The target is a DUF2277 domain-containing protein from Nocardia, or possibly one domain of it.

Target sequence (its residues carry no prefix): MSSNITLLRGLEPAPTEQEIYAAALQYVRTVGGVSGLSSTTKAAVDKAVNAIAAATTQLLADLPDVRVAPATTEPPPPRDRAVAEAE

Starting antibody Fv (heavy chain H: and light chain L:, each numbered sequentially): VH: EVQLVESGGGLIQPGGSLRLSCAASGLSVSRFSMSWVRQAPGKGLEWVSVLSSDGSTYYAGSVKGRFTISRDNSKNTLYLQMNSLRAEDTAVYYCARQMFSGEFDVWGQGTTVTVSS VL: DIQMTQSPSSLSASVGDRVTITCRASQSVSYKVNWYQQKPGKAPKLLIYAADILQSGVPSRFSGSGSGTDFTLTISSLQPEDFATYYCQQGYDSPDLTFGPGTKVDIK

Predicted starting complex, target first:
Amino acid sequence: MSSNITLLRGLEPAPTEQEIYAAALQYVRTVGGVSGLSSTTKAAVDKAVNAIAAATTQLLADLPDVRVAPATTEPPPPRDRAVAEAE
Amino acid sequence: EVQLVESGGGLIQPGGSLRLSCAASGLSVSRFSMSWVRQAPGKGLEWVSVLSSDGSTYYAGSVKGRFTISRDNSKNTLYLQMNSLRAEDTAVYYCARQMFSGEFDVWGQGTTVTVSS
Amino acid sequence: DIQMTQSPSSLSASVGDRVTITCRASQSVSYKVNWYQQKPGKAPKLLIYAADILQSGVPSRFSGSGSGTDFTLTISSLQPEDFATYYCQQGYDSPDLTFGPGTKVDIK
């Protein structure tokens, strides 16, 4: 629930740049074990995050639609109204 | 297939107004930072304005107060309202998607604005 | 406000040549320099972002390097389709992004 690394493919509405960025940031911080950064380490982290976010944007554009039967019977969760609202 | 298509350019006298449109397909203009970038004849590229996905707007100093960037999410279209046009605003105007390192990864083919007496 | 300069302003080259274009920022822009190719009558096309990352679909003969204030675009073996104008652009001082003046690569 508190993870920004979640399924983004097929969301309605489509994921924002902020959602893609947040997933990339969490990945890099987790894998890199980084907190409290020097200016040089911050630049390396920032570059990695931005590159992963860009690649993720391209990935989501290249993947086919996620329609699976019976997708029309399950409404999407109301994502843009609540920060922590459960379905 | 991601595509941006600009329209609304033309010939206008100084002091006039034009509204440019950028129709998008394969991406949502509300989900990314979208920019206008212009190129005067025979010159280089100049960033003009950006509309962030959170709704924040920013302008180059040369156009601030005269130009307004906006979008219509239902039409998936970005706009640039240009008022009080000057000869130095003569350019091809591109819309472009702005990505995470400030790069512009998707561009339209441009629409031409000519401001002359 | 960050000024970007490019060198040379133009060059002539033959197919197969190694071409090097430099870009200098008036203050540090970290890694955030992006490179574009533009052919007459066409929109710019992104080649390299974040100094040295090749954009998807761009041939590997294009490469970038640099950090801080000095950046380089290299074409290892120039092809007929590479005759164009090349622009650098800083993405550091968002939203106030600036482009270099361009480098024209012509047929020798």
């Amino acid at each position: 629930m508190s993870s920004n690394i979640t399924l983004l493919r097929g969301l309605e509405p489509a994921p924002t740049e902020q959602e893609i960025y947040a997933a990339a940031l969490q990945y890099v911080r987790t894998v890199g074990g980084v907190s409290g950064l020097s200016s040089t380490t911050k630049a390396a982290v920032d570059k990695a995050v931005n590159a992963i976010a860009a690649a993720t944007t391209q990935l989501l554009a290249d993947l086919p639609d996620v329609r699976v039967a019976p997708a029309t019977t399950e409404p999407p969760p109301p994502r843009d109204r609540a920060v922590a609202e459960a379905e | 297939e991601v595509q941006l298509v600009e329209s609304g350019g033309g010939l206008i006298q100084p002091g006039g107004s034009l509204r440019l449109s950028c129709a998008a397909s394969g991406l949502s203009v509300s989900r990314f930072s979208m920019s206008w970038v212009r190129q005067a004849p025979g010159k280089g590229l100049e960033w003009v304005s950006v509309l962030s996905s959170d709704g924040s707007t920013y302008y180059a100093g040369s156009v601030k107060g005269r130009f307004t960037i906006s979008r219509d999410n239902s039409k998936n279209t970005l706009y640039l309202q240009m008022n009080s046009l000057r000869a130095e605003d003569t350019a091809v105007y591109y819309c472009a998607r702005q990505m995470f390192s400030g790069e512009f990864d998707v561009w339209g083919q441009g629409t031409t604005v000519t401001v002359s007496s | 406000d960050i000024q970007m300069t490019q060198s040379p302003s133009s060059l002539s080259a033959s197919v197969g040549d190694r071409v090097t274009i430099t870009c200098r920022a008036s203050q540090s822009v970290s890694y955030k320099v992006n490179w574009y190719q533009q052919k007459p009558g066409k929109a710019p096309k992104l080649l390299i972002y974040a100094a040295d990352i090749l954009q998807s679909g761009v041939p590997s003969r294009f490469s970038g390097s640099g950090s801080g204030t000095d950046f380089t675009l290299t074409i290892s073996s120039l092809q007929p389709e590479d005759f164009a104008t090349y622009y650098c652009q800083q993405g550091y001082d968002s939203p106030d992004l600036t482009f270099g003046p361009g480098t024209k690569v012509d047929i020798k």

All structures and effects on binding described here are computational predictions, not laboratory measurements.

Round one combines H:Phe32His and L:Asp52Trp. H:Phe32, in CDR-H1, rests against the target's Glu17, Ile20 and Thr57, while L:Asp52, in CDR-L2, forms a salt bridge with Lys47. The prediction is that this variant will lose much of its affinity, so the starting Fv remains the working design. No reliable pose emerges, which leaves only the chemistry to reason from. Tryptophan cannot pair with a lysine's charge as aspartate does, and histidine offers a smaller, more polar face than phenylalanine. Either could account for the loss.

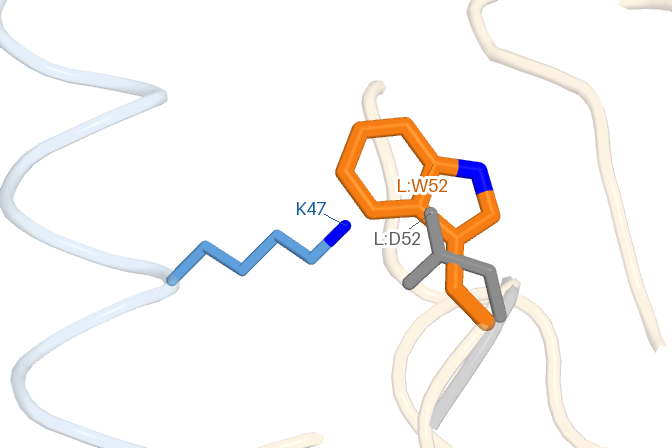
L:Asp52Trp beside target Lys47, with the old side chain in gray, the new one in orange and target residues in blue. Here and below, any dashes link polar atoms that lie close in one sampled model; only those that persist from model to model count as bonds in the text.

Round two tries H:Arg97Ile with L:Tyr31Asn. H:Arg97, at the base of CDR-H3, only grazes Thr57. L:Tyr31, in CDR-L1, lies against Asp46 and Lys47 and hydrogen bonds to Asp46, Asn50 and the Lys47 backbone. Predicted affinity is greatly diminished versus the working design, and the complex cannot be placed with confidence. Asparagine can still hydrogen bond, but probably lacks the reach and breadth to cover this stretch of helix. Removing the arginine may also unsettle CDR-H3.

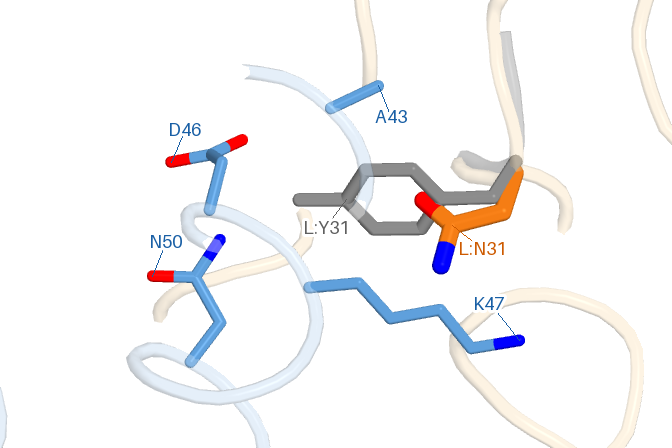
L:Tyr31Asn with target Ala43, Asp46, Lys47 and Asn50.

Round three makes H:Arg31Leu and L:Tyr49Ile. H:Arg31, in CDR-H1, runs along Pro13, Pro15 and Thr16, hydrogen bonds to the Ala14 backbone and makes a main-chain hydrogen bond with Glu17. The framework residue L:Tyr49 sits against Ala54. In terms of predicted binding, the pair is a long step backward, with no dependable pose. A target loop with exposed backbone plausibly suits a long hydrogen-bond donor better than leucine, and isoleucine may fall short of Ala54.

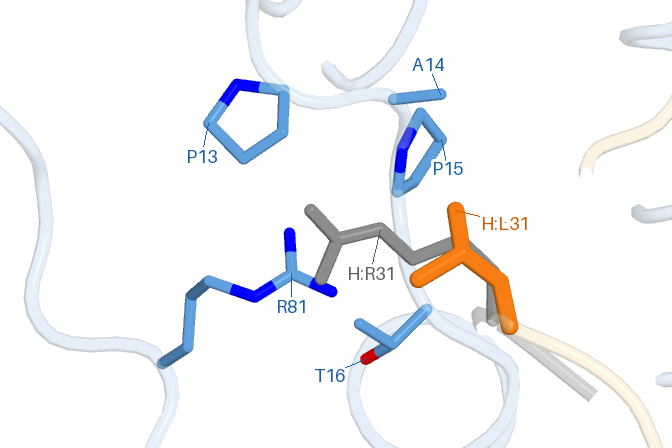
H:Arg31Leu with target Pro13, Ala14, Pro15 and Thr16.

Round four brings H:Phe32Trp and H:Phe100Leu. H:Phe32 has its contacts with Glu17, Ile20 and Thr57. H:Phe100, in CDR-H3, spans two helices, touching Glu17 and Tyr21 on one and Asn50, Ala53 and Ala54 on the other, and its backbone hydrogen bonds to Asn50. The modelled verdict is strongly destabilizing for binding, and the docking is uncertain. Leucine keeps the hydrophobic character but not the flat ring, so it may underfill the space between the helices, while tryptophan could crowd position H:32.

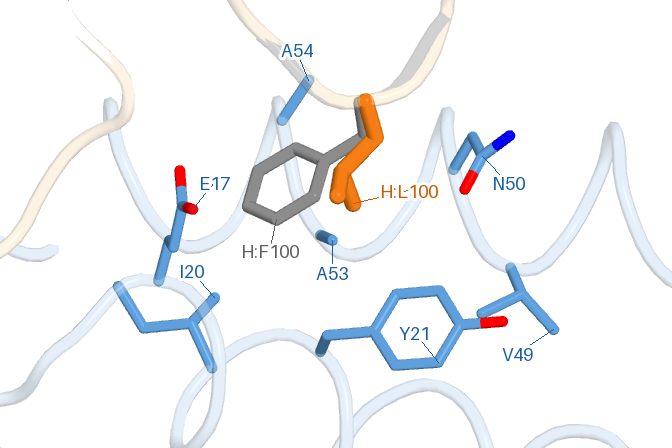
H:Phe100Leu among target Glu17, Ile20, Tyr21, Asn50, Ala53 and Ala54.

Round five changes the same two rings, which share Glu17 as a partner, through H:Phe32Ile and H:Phe100Thr. Computed affinity is sharply down, again without a trustworthy pose. Both replacements are smaller and beta-branched, holding their bulk near the backbone, so much of the packing against the helices is presumably lost.

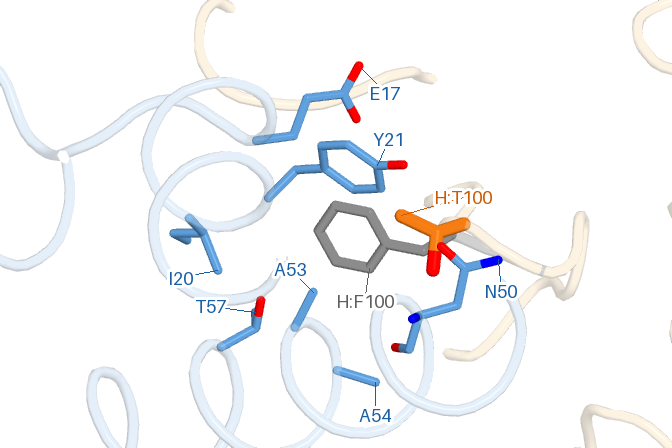
H:Phe100Thr among target Glu17, Tyr21, Asn50, Ala53, Ala54 and Thr57.

Round six pairs H:Gly102Asn in CDR-H3 with L:Asp96Gly in CDR-L3. Neither original residue makes a lasting contact with the target. The variant's predicted affinity increases, and it becomes the working design. The new residues make no lasting contact either, but there are shifts elsewhere. H:Arg31 leaves Pro13 and moves its hydrogen bond from the Ala14 backbone to that of Pro15, and H:Phe32 comes off Ile20. These contacts do not explain the gain. Exchanging residues for or from glycine changes backbone freedom, so an effect on loop shape is possible.

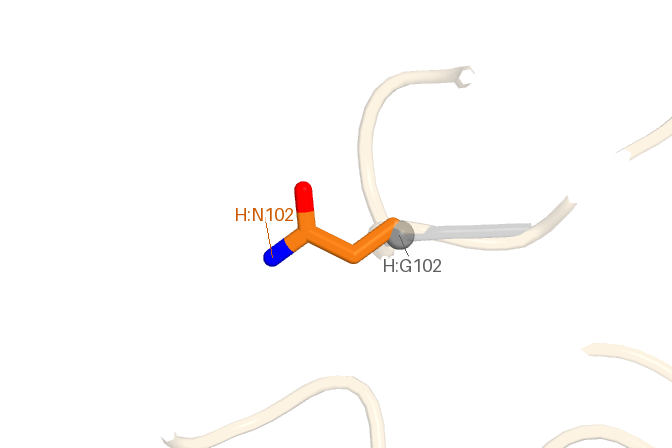
H:Gly102Asn, with no target residue near enough to be drawn.

Round seven tests H:Arg31Asn with H:Phe100Leu. In the working design, H:Arg31 lies along Ala14 and Pro15 and hydrogen bonds to the backbones of Pro15 and Glu17. H:Phe100 now counts Ile20 among its neighbours between the helices. This variant is expected to lose a great deal of affinity, and no convincing complex is found. Asparagine is polar but may be too short to follow the target loop, and leucine again removes the ring.

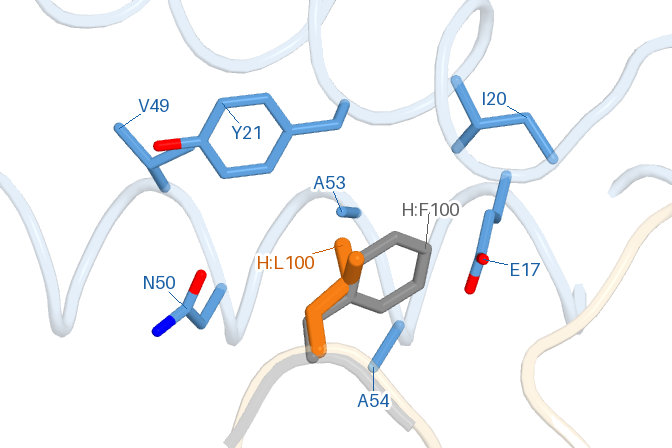
H:Phe100Leu with target Glu17, Ile20, Tyr21, Asn50, Ala53 and Ala54.

Round eight combines H:Phe100Thr and L:Tyr49Ile. H:Phe100 bridges the helices, whereas L:Tyr49 now only brushes Ala51 and Ala54. Predicted affinity is far below that of the working design, with the pose unresolved. The phenylalanine has more contact to lose, making threonine the likelier cause. However, L:Tyr49Ile was also part of the loss in round three and cannot be cleared.

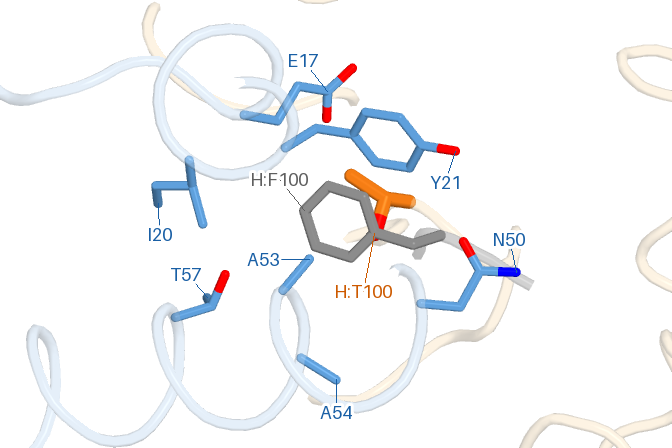
H:Phe100Thr with target Glu17, Ile20, Tyr21, Asn50, Ala53 and Ala54.

Round nine alters adjacent CDR-H3 residues with H:Phe100Met and H:Ser101Asn. Beside the extensively packed phenylalanine, H:Ser101 makes only glancing contact with Asn50. For modelled binding this is a major setback, and the Fv has no well-defined placement. Methionine approaches phenylalanine in size, but a flexible chain may be a poor substitute for a rigid ring. The larger asparagine could also disturb the neighbouring backbone bond to Asn50.

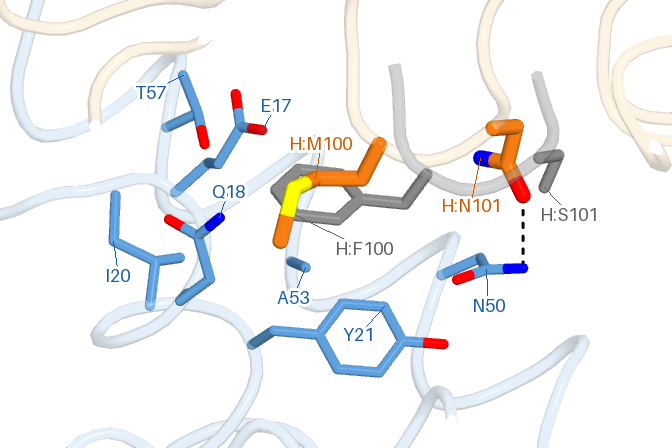
H:Phe100Met and H:Ser101Asn with target Glu17, Tyr21, Asn50 and Ala53.

Round ten makes H:Arg31Ala and H:Phe100Leu, changing the residue on the Ala14 and Pro15 loop together with the ring between the helices. The pair is predicted to be severely destabilizing for binding and gives no credible pose. Alanine could in principle keep the main-chain bond to Glu17, but little of the arginine's packing. The recurrence of H:Phe100Leu in such losses is suggestive, although it always comes with another substitution.

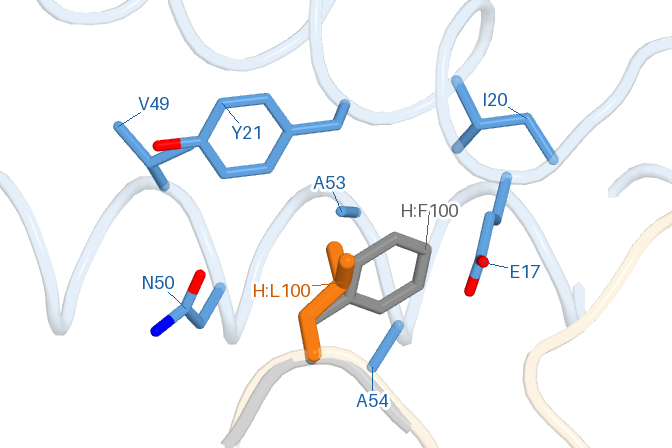
H:Phe100Leu near target Glu17, Tyr21, Asn50, Ala53 and Ala54.

Round eleven exchanges one aromatic ring for another at two sites, with H:Phe100Trp and L:Tyr31His. H:Phe100 contacts both helices. L:Tyr31 covers Ala43, Asp46 and Lys47, with hydrogen bonds to Asn50 and the Lys47 backbone. Computed affinity drops steeply, and the binding mode is uncertain. Aromatic character alone is apparently not enough at one or both sites, since the indole may be too wide and the imidazole too small or polar.

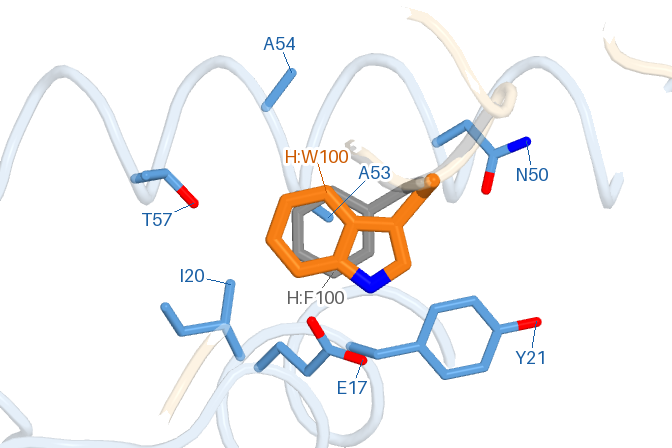
H:Phe100Trp with target Glu17, Ile20, Tyr21, Asn50, Ala53, Ala54 and Thr57.

Round twelve joins H:Phe32Tyr to H:Phe100Leu. H:Phe32 now packs only against Thr57, while H:Phe100 retains its broad footprint. The variant's predicted affinity decreases greatly, with no reliable structure to inspect. Tyrosine adds just a hydroxyl, so suspicion falls mainly on the leucine, though even a hydroxyl can be costly in a tight space.

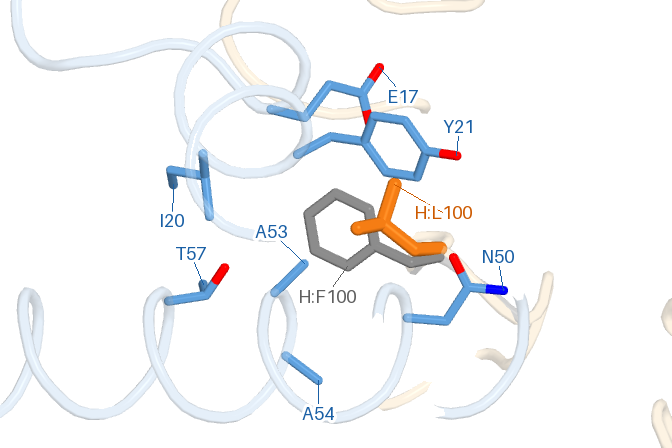
H:Phe100Leu beside target Glu17, Ile20, Tyr21, Asn50, Ala54 and Thr57.

Round thirteen introduces H:Ser52Pro and H:Phe100Tyr. H:Ser52, in CDR-H2, has no persistent target contact, and H:Phe100 touches Glu17, Ile20, Tyr21, Asn50, Ala53 and Ala54. The model indicates that this variant will gain affinity, and it becomes the working design. H:Tyr100 keeps those contacts apart from Ile20, preserves the backbone bond to Asn50 and adds a hydrogen bond to Thr57. It seems to offer the same well-fitting ring plus a hydroxyl that finds a partner. H:Pro52 lightly touches Glu17 and may stiffen CDR-H2, so the gain cannot be assigned to tyrosine alone.

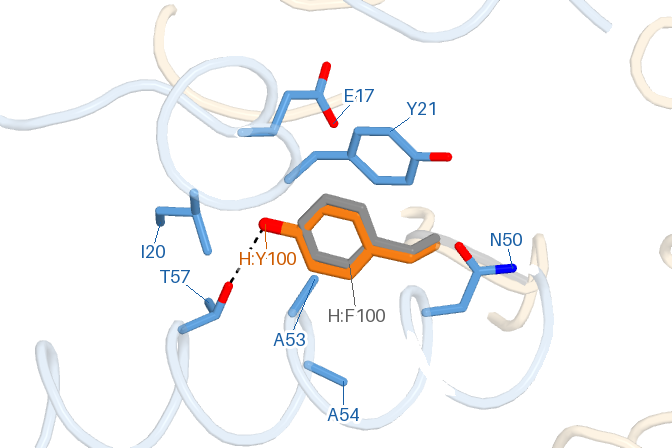
H:Phe100Tyr with target Glu17, Ile20, Tyr21, Asn50, Ala53, Ala54 and Thr57.

Round fourteen makes H:Ser101Thr and L:Tyr31Phe. H:Ser101 just reaches Asn50. L:Tyr31 packs against Asp46 and Lys47 and hydrogen bonds to Asp46, Asn50 and the Lys47 backbone. Predicted affinity is improved over the working design, and both substitutions are carried forward. H:Thr101 now hydrogen bonds to Asn50, and L:Phe31 lies across Ala43, Asp46 and Lys47. The tyrosine's hydrogen bonds are gone, as is a salt bridge between L:Lys32 and Asp46.

Together with the asparagine and histidine variants, this suggests that the six-membered ring matters more at L:31 than the hydroxyl. Threonine may compensate by supplying Asn50 with a new partner, its branched side chain holding the hydroxyl more steadily than serine does.

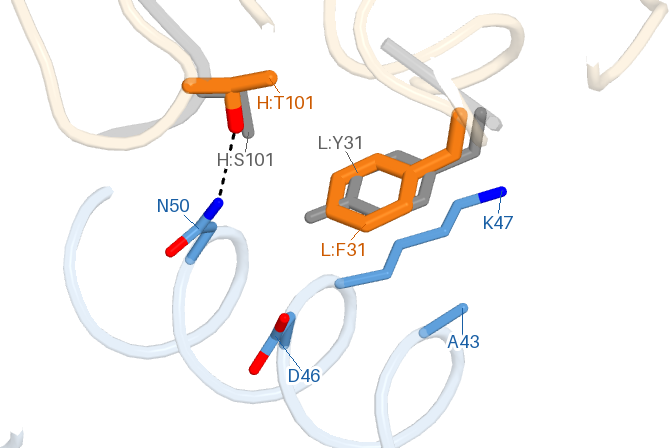
L:Tyr31Phe and H:Ser101Thr with target Ala43, Asp46, Lys47 and Asn50.

Round fifteen tries H:Asp54Ser and L:Ser94Asp. H:Asp54, in CDR-H2, skims Gln18, and L:Ser94, in CDR-L3, has no consistent contact. In terms of predicted binding, this is neither a clear gain nor a clear loss, and the working design stands. H:Ser54 touches Gln18 just as lightly, L:Asp94 stays clear of the target, and L:Ala50 loses its packing against Lys47. Both substituted positions probably lie too far out for their charge to matter much.

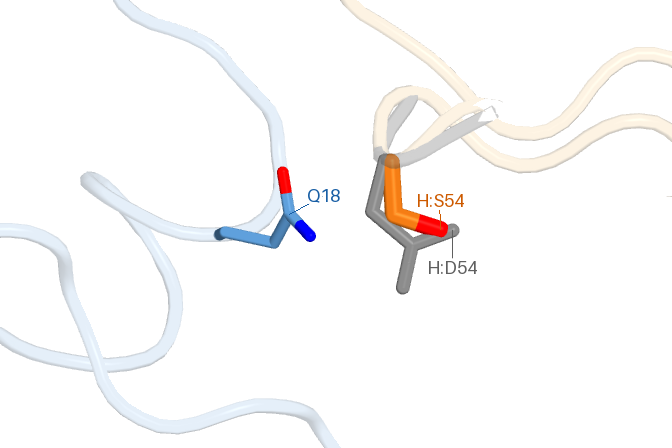
H:Asp54Ser beside target Gln18.

Round sixteen combines H:Arg31Lys and H:Tyr100Ser. H:Arg31 follows Ala14 and Pro15 with its hydrogen bonds to the target backbone, and H:Tyr100 packs between the helices while bonding to Asn50 and Thr57. The computed verdict is heavily destabilizing for binding, and no secure pose remains. Serine has a hydroxyl, but no ring to fill the space or carry it toward Thr57. Lysine keeps the positive charge without arginine's flat guanidinium group, which may add to the loss.

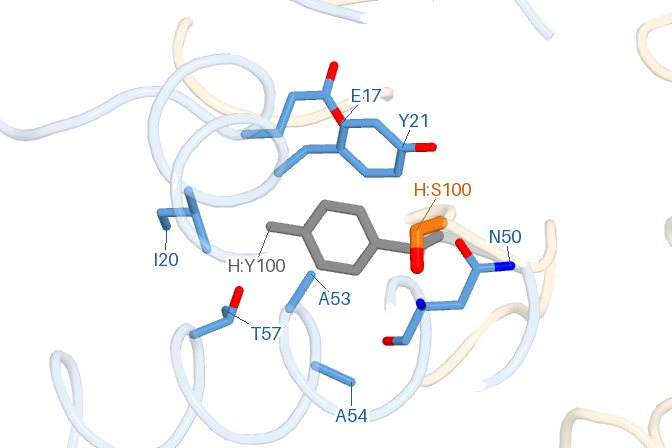
H:Tyr100Ser with target Glu17, Tyr21, Asn50, Ala53, Ala54 and Thr57.

Round seventeen tests H:Thr101His with L:Ala50Trp. H:Thr101 hydrogen bonds to Asn50, and L:Ala50, in CDR-L2, sits against Lys47. Predicted affinity is down by a wide margin, with no confident placement. Both substitutions put rings where small residues approach the same helix, so crowding is a reasonable guess.

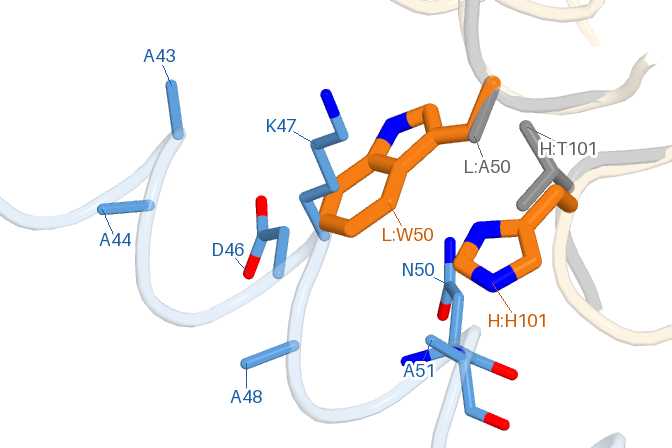
L:Ala50Trp and H:Thr101His with target Ala43, Asp46, Lys47, Asn50 and Ala51.

The best design is therefore the one from round fourteen, carrying H:Ser52Pro, H:Phe100Tyr, H:Ser101Thr, H:Gly102Asn, L:Tyr31Phe and L:Asp96Gly. It is predicted to bind far better than the starting Fv, and its interface is modelled with confidence.

Final sequence: VH: EVQLVESGGGLIQPGGSLRLSCAASGLSVSRFSMSWVRQAPGKGLEWVSVLPSDGSTYYAGSVKGRFTISRDNSKNTLYLQMNSLRAEDTAVYYCARQMYTNEFDVWGQGTTVTVSS VL: DIQMTQSPSSLSASVGDRVTITCRASQSVSFKVNWYQQKPGKAPKLLIYAADILQSGVPSRFSGSGSGTDFTLTISSLQPEDFATYYCQQGYDSPGLTFGPGTKVDIK

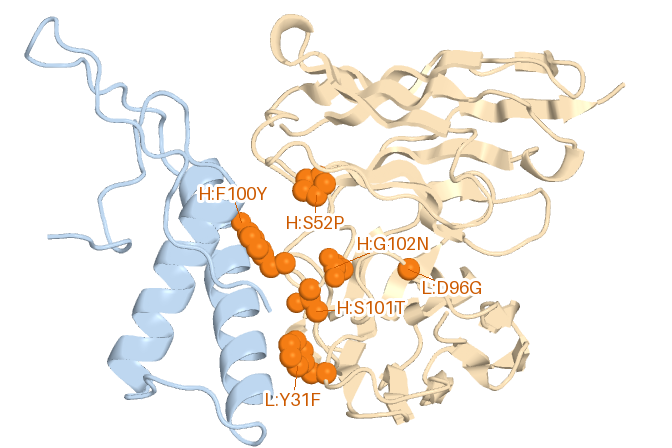
The whole final complex, with the target in pale blue, the binder in pale orange and side chains that differ from the start as orange spheres.

For this target, the predictions favor a six-membered aromatic ring at H:100, reaching from Glu17 and Tyr21 across to Asn50, Ala53 and Ala54, preferably tyrosine with its bond to Thr57. They favor another ring at L:31 over Ala43, Asp46 and Lys47, where phenylalanine suffices, and a small hydroxyl-bearing residue at H:101 for Asn50. H:Pro52, H:Asn102 and L:Gly96 accompany predicted gains with little or no direct contact.

Around these, the favored design keeps H:Arg31 along the Ala14 and Pro15 loop, and H:Phe32 and H:Met99 as hydrophobic cover for Thr57. H:Ser33 and H:Ser53 hydrogen bond to Glu17, the latter also to Gln18. Lys47 is met by the negative charge of L:Asp52 and the packing of L:Ala50 and L:Ile53. The serines, H:Met99 and L:Ile53 are supported only by their modelled contacts.

The predictions argue against aliphatic, small polar or oversized residues at H:100, against smaller polar residues at L:31, and against bulk at H:101, L:50 or L:52. Replacing H:Arg31, H:Phe32, H:Arg97 or L:Tyr49 also accompanies large predicted losses. Since every substitution comes in a pair, these warnings are inferences, best supported at H:100.